The target was a thioredoxin-like fold domain-containing protein from Flammeovirga, possibly a single domain of it: MKDIKILHQACCGVNPRIRKQIERLASENNMEVMITDITDMMETMQFGTTEFPSLVVDGKVINYRQKNSDAEIIEVLNA

The starting binder was an antibody Fv: VH: EVKLVESGGGLVKPGGSLKLSCAASGFTISKSVMSWVRQTADKRLEWVASIFLVGITRYSGSVKGRFTISRDIARNILYLQMSSLRSEDTAMYYCARFDFTNPYSYHWGQGTLVTVSS VL: DVVVTQTPLSLPVSLGDQASISCRSSEVLSDYDGYRFIEWYLQKPGQSPKLLIYKDSDRVPGVPDRFSGSGSGTDFTLKISRVEAEDLGVYYCFDLGFSTFKFGGGTKLEIK

Predicted starting complex, target first:
């Protein structure tokens, strides 16, 4: 099971499209994922990224703004 | 009981190098933002560097390119590799635990003195 | 780079006085522009800094209610309604901007 955190910009709330993309790709590839949406600035600051949205996948930070295609997300899920 | 114990300070000439260590106990350093903060003789505090939960590092402008923060998660040790040292780097260097979501999880060591002098 | 200006640098008081310390950050170039969190620390002689206020205005449990933090944006204030001897020392604000961490220059609270 992959542990995935979606780091959202605090001003702007949750973008549900990101979760839906990841859930779809995980289902299509027979992968179990646990997804947590994080919007609290103090929580997101713990990860050190200033780029949003970002993913934390098993302890690695991925810049979703730059890597958001289905192929790129599949690669992240398989890493 | 949480403890942070710095070591590796000393006297070094300008242009020299020094590696500081911070041995942590009572918590897992990879689950907190670990930082170096320095205090000069005039009591000014300066944040130096941090390593975040998943290993992203940030540096103050005054040390960027010269200092490297790192950690050994297995041994629970934080490091600061200092290079190209200058007299203005003279300070007491503190290892600090910052947990922005929990004020009870802020901890500071007692510091290690670095003196950069001819 | 962010500049954090703390005033005054020295604040002489009589016990029982009100004290007010200002912390101002320069403009921040980040996705969270205009959103800042300030922490306030007290450092007594021979000790490491001790956190008093986090998230702009939240007192750490055990910190007396005579301490209050306020402000928003780039301007923040720590107030002490009735200074006691245990409050003497150097106060620092710590700017937790999303792109930078900076301490203010410190304010020495001391007896007149």
């Amino acid at each position: 099971m992959k542990d995935i955190k979606i780091l959202h910009q605090a001003c702007c709330g949750v973008n549900p499209r990101i979760r839906k993309q990841i859930e779809r790709l995980a289902s299509e590839n027979n992968m179990e994922v646990m997804i947590t949406d994080i919007t609290d600035m103090m929580e997101t600051m713990q990860f050190g990224t200033t780029e949003f949205p970002s993913l934390v996948v098993d302890g690695k930070v991925i810049n979703y703004r730059q890597k958001n295609s289905d192929a790129e997300i599949i690669e992240v899920l398989n890493a | 009981e949480v403890k942070l114990v710095e070591s590796g300070g000393g006297l070094v000439k300008p242009g020299g190098s020094l590696k500081l260590s911070c041995a942590a106990s009572g918590f897992t350093i990879s689950k907190s933002v670990m930082s170096w903060v320095r205090q000069t003789a005039d009591k000014r505090l300066e944040w130096v560097a941090s390593i975040f939960l998943v290993g992203i590092t940030r540096y103050s402008g005054s040390v960027k390119g010269r200092f490297t923060i790192s950690r050994d998660i297995a041994r629970n040790i934080l490091y600061l590799q200092m290079s190209s040292l200058r007299s203005e780097d003279t300070a007491m260097y503190y290892c600090a635990r910052f947990d922005f979501t929990n004020p009870y999880s802020y901890h500071w060591g007692q510091g290690t003195l670095v003196t950069v002098s001819s | 780079d962010v500049v954090v200006t703390q005033t005054p640098l020295s604040l002489p008081v009589s016990l029982g006085d009100q004290a007010s310390i200002s912390c101002r950050s320069s403009e921040v170039l980040s996705d969270y522009d205009g959103y800042r969190f300030i922490e306030w620390y007290l450092q007594k002689p021979g000790q490491s800094p001790k956190l008093l206020i986090y998230k702009d205005s939240d007192r750490v449990p055990g910190v007396p209610d005579r301490f209050s933090g306020s402000g928003s944006g780039t301007d923040f204030t720590l107030k002490i309604s009735r200074v006691e001897a245990e409050d003497l020392g150097v106060y620092y604000c710590f700017d937790l901007g999303f792109s930078t961490f900076k301490f203010g220059g410190g304010t020495k609270l001391e007896i007149k």

The site centered on a target helix running from M41 to F47 and the loop after it, which carries G48, T49, T50 and F52. Binder residues are marked H: for the heavy chain and L: for the light, and are numbered sequentially along each chain; unprefixed residues belong to the target. At the start, the heavy chain surrounded Q46 and reached to V61 on a strand, while the light chain covered M41, M42 and M45 and extended to A10. All structures and binding outcomes described here were computed, and none was measured. Each design was made from, and compared with, the best so far, called the working design.

The first substitution was L:F37Y, in CDR-L1, where the phenylalanine lay against M41 and M42. The interaction was predicted to keep its strength, and the starting design was retained. Tyrosine met the same methionines, suggesting that the ring mattered more than the added hydroxyl. Elsewhere, L:Y32 left M41 and L:F98 left T44 and F52, at no evident cost.

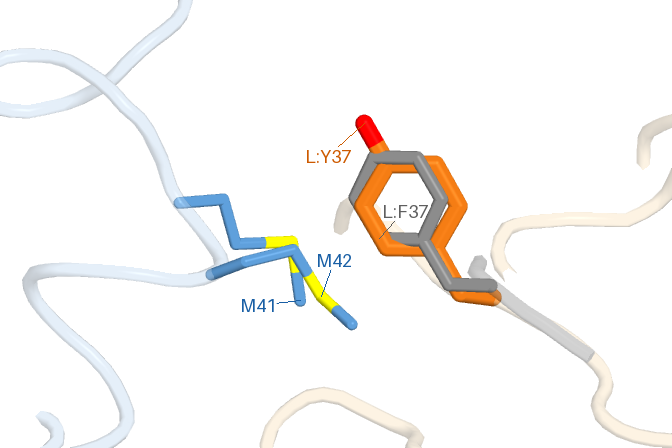
L:F37Y beside M41 and M42, with the old side chain in gray, the new one in orange and target residues in blue. Throughout, dashed lines are the polar contacts of just the one model drawn; only those that persist from model to model count as bonds in the text.

H:F52I replaced a CDR-H2 ring that spanned M45, Q46, F47 and G48. Predicted binding was greatly weakened, and the substitution was dropped. The complex could not be modelled reliably. Isoleucine is hydrophobic too, but its shorter, branched shape probably could not cover the end of the helix as a flat ring did.

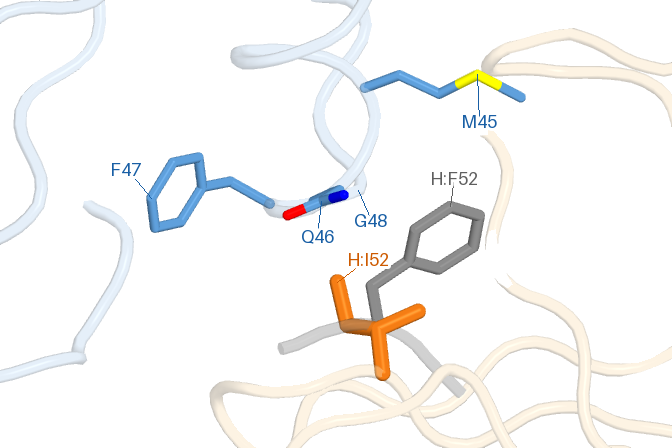
H:F52I with target residues M45, Q46, F47 and G48.

The next design paired H:R58M with H:T101S. The arginine, in CDR-H2, had hydrogen-bonded to the G48 backbone, and the threonine, in CDR-H3, had rested on M42 and E43. According to the model, the pair probably impaired recognition severely, and it was set aside. No dependable binding geometry emerged. Methionine cannot donate arginine's hydrogen bond and serine lacks threonine's methyl group, so either loss could have been responsible.

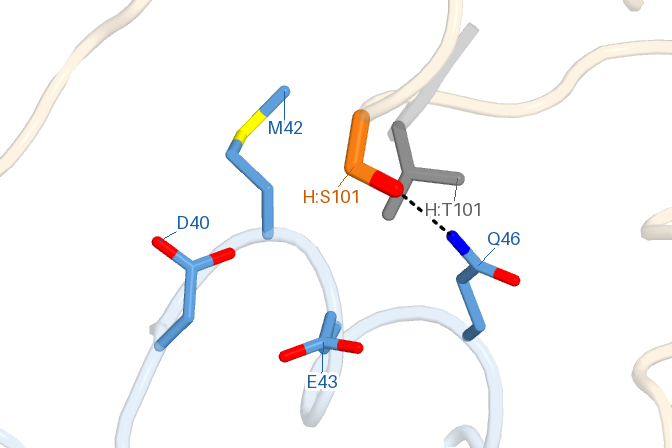
H:T101S with target residues D40, M42, E43 and Q46.

H:L53I and H:V54A altered neighbors in CDR-H2. The leucine had touched Q46 and F47 and shared a backbone-to-backbone hydrogen bond with Q46; the valine had lain against F47, G59 and V61. Modelled with the target, this variant appeared the stronger binder and became the working design. Isoleucine preserved the leucine's interactions, whereas alanine only grazed the valine's partners. L:Y32 also left M41, and L:F98 left T44. These contacts did not explain the gain, and neither substitution could be credited alone.

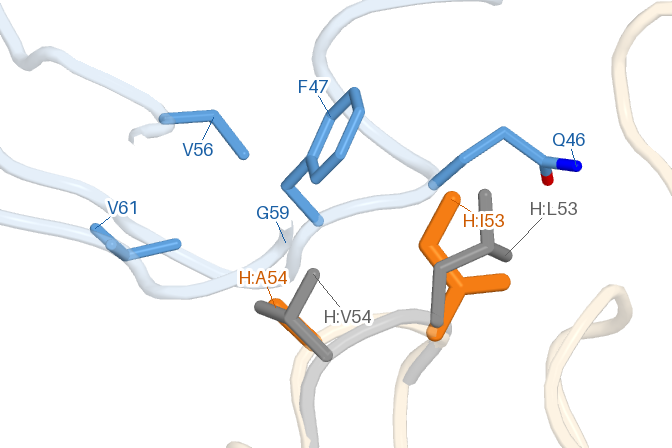
H:L53I and H:V54A with target residues Q46, F47, V56, G59 and V61.

H:R58D and L:L96W were then built into the working design, replacing the arginine bonded to G48 and a CDR-L3 leucine that just reached M45. The variant was computed to be by far the weaker binder and was discarded. Its placement on the target was uncertain. Aspartate, like methionine earlier, cannot donate a hydrogen bond to a backbone carbonyl, although crowding by the bulky tryptophan was an equally possible cause.

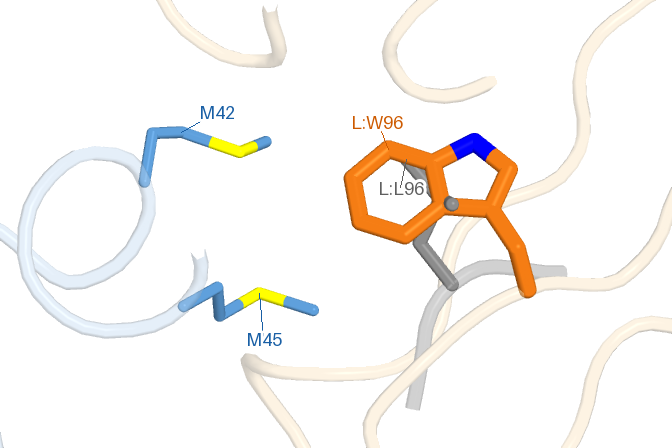
L:L96W with target residues M42 and M45.

H:I53V shortened the side chain lying on Q46 and F47, while H:F98Y added a hydroxyl to a CDR-H3 ring that skimmed Q46. The modelled interaction lost strength, and the working design stood. Both positions kept their contacts, including the backbone hydrogen bond to Q46, so the cause was not apparent. Looser packing by valine or a poorly accommodated hydroxyl may have contributed.

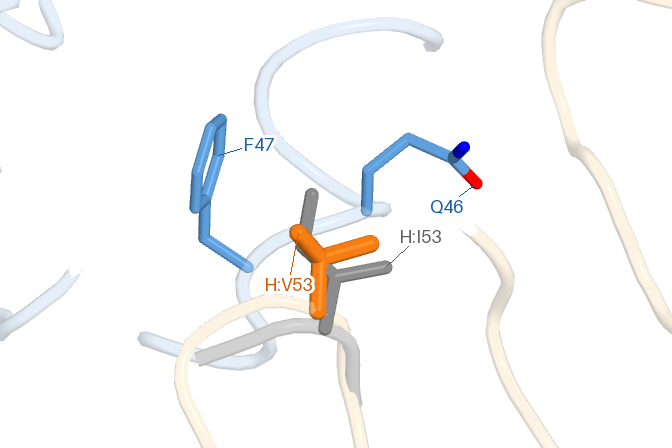
H:I53V with target residues Q46 and F47.

H:V33N and H:F100V came next. The CDR-H1 valine had touched Q46; the CDR-H3 phenylalanine had covered M42, M45 and Q46, with its backbone hydrogen-bonded to Q46. Predicted binding was sharply weakened, and neither change was kept. The model found no convincing arrangement of the complex. A polar amide in place of valine and a small side chain in place of the ring could each have disturbed the enclosure of Q46.

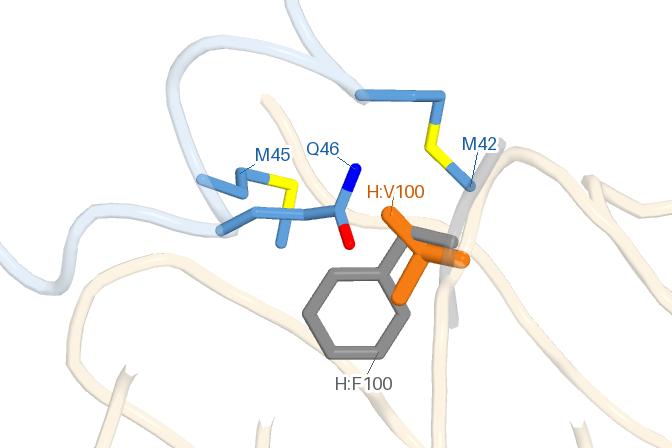
H:F100V with target residues M42, M45 and Q46.

H:I53P and H:D99N changed residues that hydrogen-bonded to Q46, the isoleucine through its backbone and the CDR-H3 aspartate through its side chain. The model indicated that recognition was probably much impaired, and the pair was rejected. Proline still touched Q46 but lost the backbone bond and the F47 contact. Asparagine hardly reached Q46, and H:F100 no longer packed against it. Proline has no backbone NH and asparagine is a weaker acceptor than aspartate, so both plausibly loosened the hold on this glutamine.

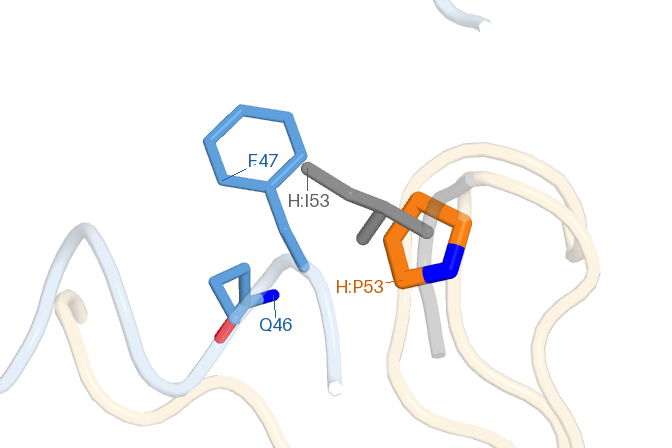
H:I53P with target residues Q46 and F47.

L:F98M replaced a CDR-L3 ring that by then contacted M41, T50 and F52. In the modelled complex the variant seemed no different as a binder, so the working design was unchanged. Methionine retained T50 and F52 but gave up M41. A flexible hydrophobic chain apparently filled enough of this space to stand in for phenylalanine.

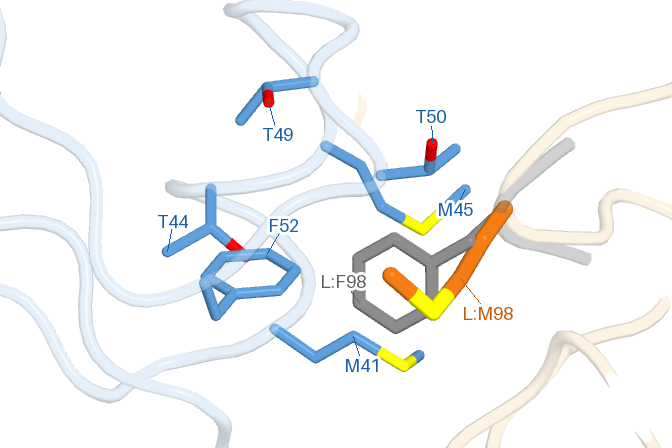
L:F98M with target residues M41, T44, M45, T49, T50 and F52.

H:F52Y was combined with L:Y32L. The phenylalanine had spanned M45 through G48, while the CDR-L1 tyrosine now only brushed Q9. This variant was predicted to be the weaker binder and was not pursued. H:Y52 stayed on Q46, F47 and G48 but lost M45, and L:L32 met T50. The hydroxyl may have shifted the ring, though the leucine's share in the result could not be separated.

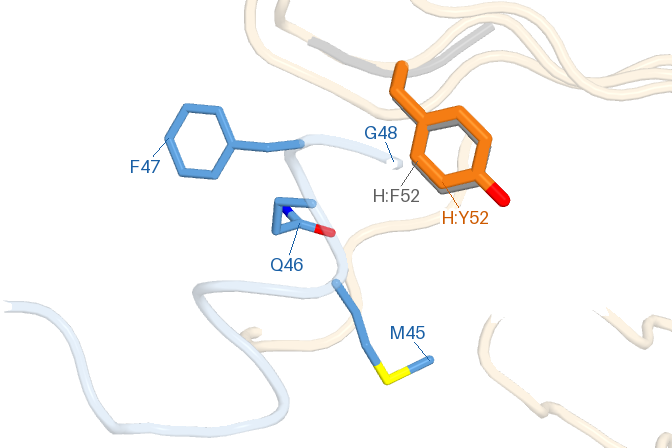
H:F52Y with target residues M45, Q46, F47 and G48.

L:Y32H changed that same tyrosine near Q9, this time alone. The computed interaction held its strength, and the working design remained. Histidine touched Q9 just as faintly, consistent with a peripheral position where one ring could replace another.

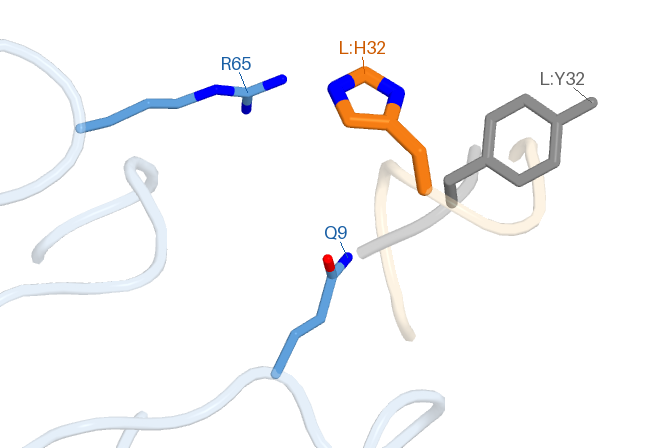
L:Y32H with target residues Q9 and R65.

L:F98Y added a hydroxyl to the ring on M41, T50 and F52. The predicted interaction was strengthened, and this variant became the working design. Tyrosine kept M41 and F52, exchanged T50 for T44 and M45, and hydrogen-bonded to T44. In CDR-L1, L:Y35 also settled against C11 and bonded to its backbone. The likely advantage was a polar bond added to hydrophobic packing, which neither phenylalanine nor methionine could offer.

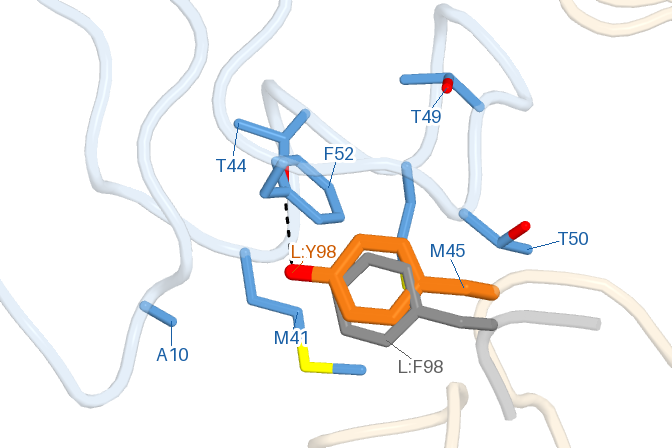
L:F98Y with target residues A10, M41, T44, M45, T49, T50 and F52.

H:F100G and L:S99G removed the ring covering M42, M45 and Q46 and a CDR-L3 serine that grazed T50. In the model, recognition probably suffered heavily, and both were abandoned. H:G100 retained only a faint touch on M42, without the bond to Q46, while L:G99 still grazed T50. L:Y35 lost C11, and L:Y98 stopped packing against T44. The missing ring was the likelier cause, although either glycine could have made its loop more mobile.

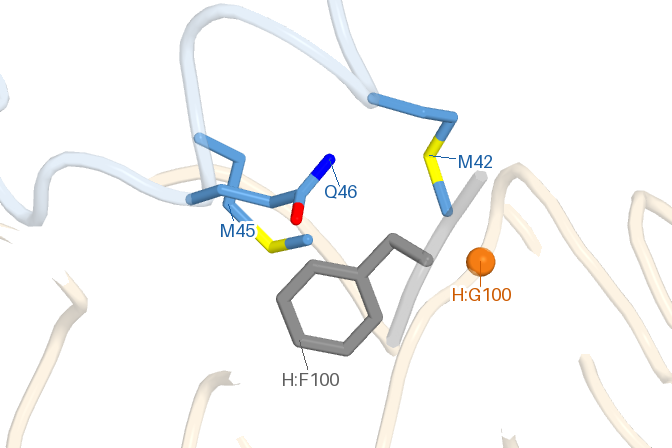
H:F100G with target residues M42, M45 and Q46.

L:R36I and L:Y98N replaced a CDR-L1 arginine at the edge of M41 and the tyrosine bonded to T44. The modelled variant appeared to bind more weakly and was not adopted. Neither new residue held a lasting contact with the target. L:Y35 left C11, while L:D33 met C11 and L:Y32 met M41. Asparagine was probably too short and polar to fill the tyrosine's place, but an effect of the isoleucine could not be excluded.

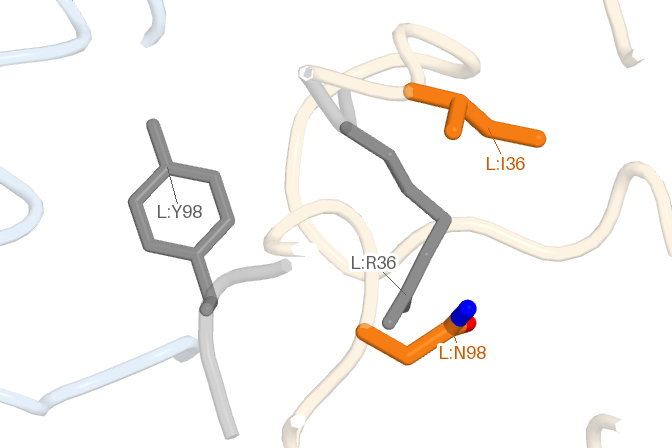
L:Y98N and L:R36I, with the old binder overlaid on the new pose and no target residue near enough to be drawn.

H:F100E, made alone, put a carboxylate where the ring had covered M42, M45 and Q46. It was predicted to be much the weaker binder and was discarded. Glutamate contacted only M42, and the hydrogen bonds to Q46 from both this backbone and H:D99 disappeared. Together with the valine and glycine designs, this suggested that the large nonpolar ring both covered the methionines and positioned the loop to grip Q46.

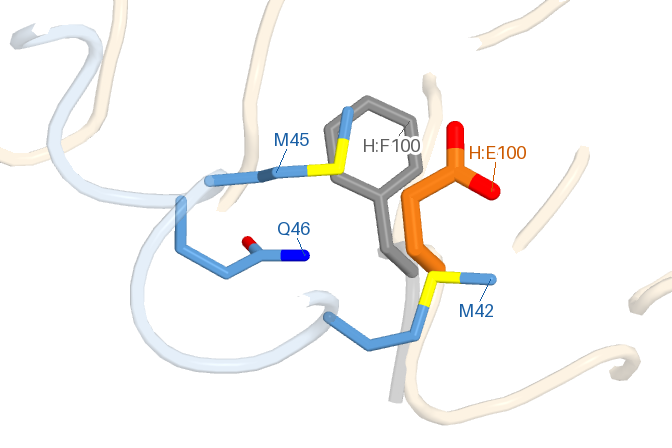
H:F100E with target residues M42, M45 and Q46.

H:Y104L changed a CDR-H3 tyrosine with no persistent target contact, and accompanied L:F37Y, whose original ring now lay on M41, M42 and M45. The predicted interaction kept about the same strength, and the working design was retained. Leucine likewise stayed clear of the target, and L:Y37 touched M41 and M42 but not M45. Also lost were the bond from L:Y35 to C11 and the packing of H:T101 on M42 and L:Y98 on T44, so none of these seemed essential.

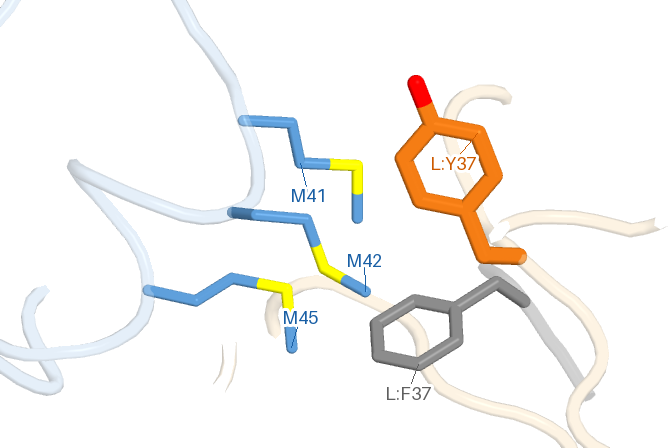
L:F37Y with target residues M41, M42 and M45.

L:L96E replaced the leucine that lightly touched M45. Computed binding was weakened, and the substitution was left out. Glutamate actually made fuller contact with M45, but burying a charge beside a nonpolar side chain probably cost more than the packing returned.

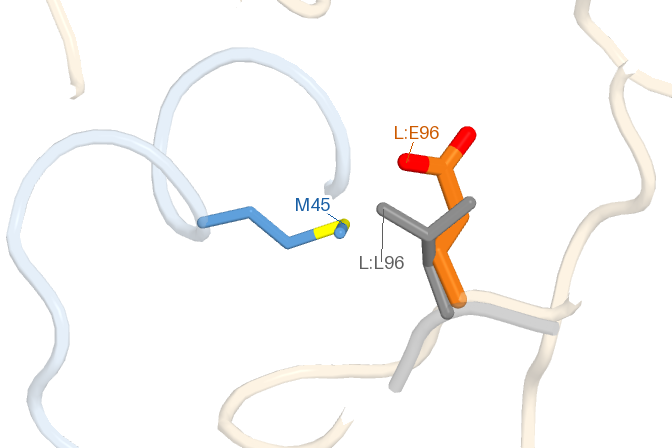
L:L96E with target residue M45.

The best design overall carried H:L53I, H:V54A and L:F98Y. It had a confidently modelled interface and was predicted to bind far better than the starting antibody: VH: EVKLVESGGGLVKPGGSLKLSCAASGFTISKSVMSWVRQTADKRLEWVASIFIAGITRYSGSVKGRFTISRDIARNILYLQMSSLRSEDTAMYYCARFDFTNPYSYHWGQGTLVTVSS VL: DVVVTQTPLSLPVSLGDQASISCRSSEVLSDYDGYRFIEWYLQKPGQSPKLLIYKDSDRVPGVPDRFSGSGSGTDFTLKISRVEAEDLGVYYCFDLGYSTFKFGGGTKLEIK

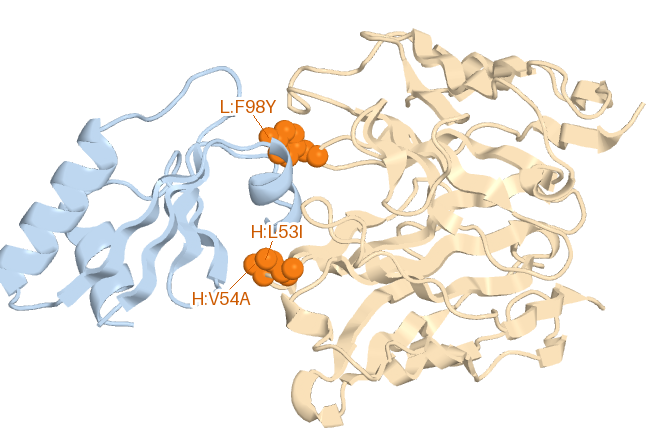
The final complex, with the target in pale blue, the binder in pale orange and the side chains that differ from the start as orange spheres.

For this target, the predictions favor a binder that encloses Q46 and covers the neighboring methionines with nonpolar surface. Phenylalanines at H:52 and H:100 were central, and replacing either on its own was very costly. Around them, the favored arrangement had valine at H:33, aspartate at H:99 bonded to Q46, isoleucine at H:53 with its backbone free to do the same, arginine at H:58 bonded to G48, and threonine at H:101. Alanine sufficed at H:54. Support for these surrounding choices came from paired substitutions and is less certain.

On the light chain, the predictions favor tyrosine at L:98, where a ring can pack among M41, M45 and F52 while its hydroxyl reaches T44. Phenylalanine or tyrosine served at L:37, and L:32 and H:104 showed some tolerance. The changes to avoid are shrinking the central rings, placing acidic side chains against the methionines at H:100 or L:96, and removing the groups that hydrogen-bond to Q46 and G48.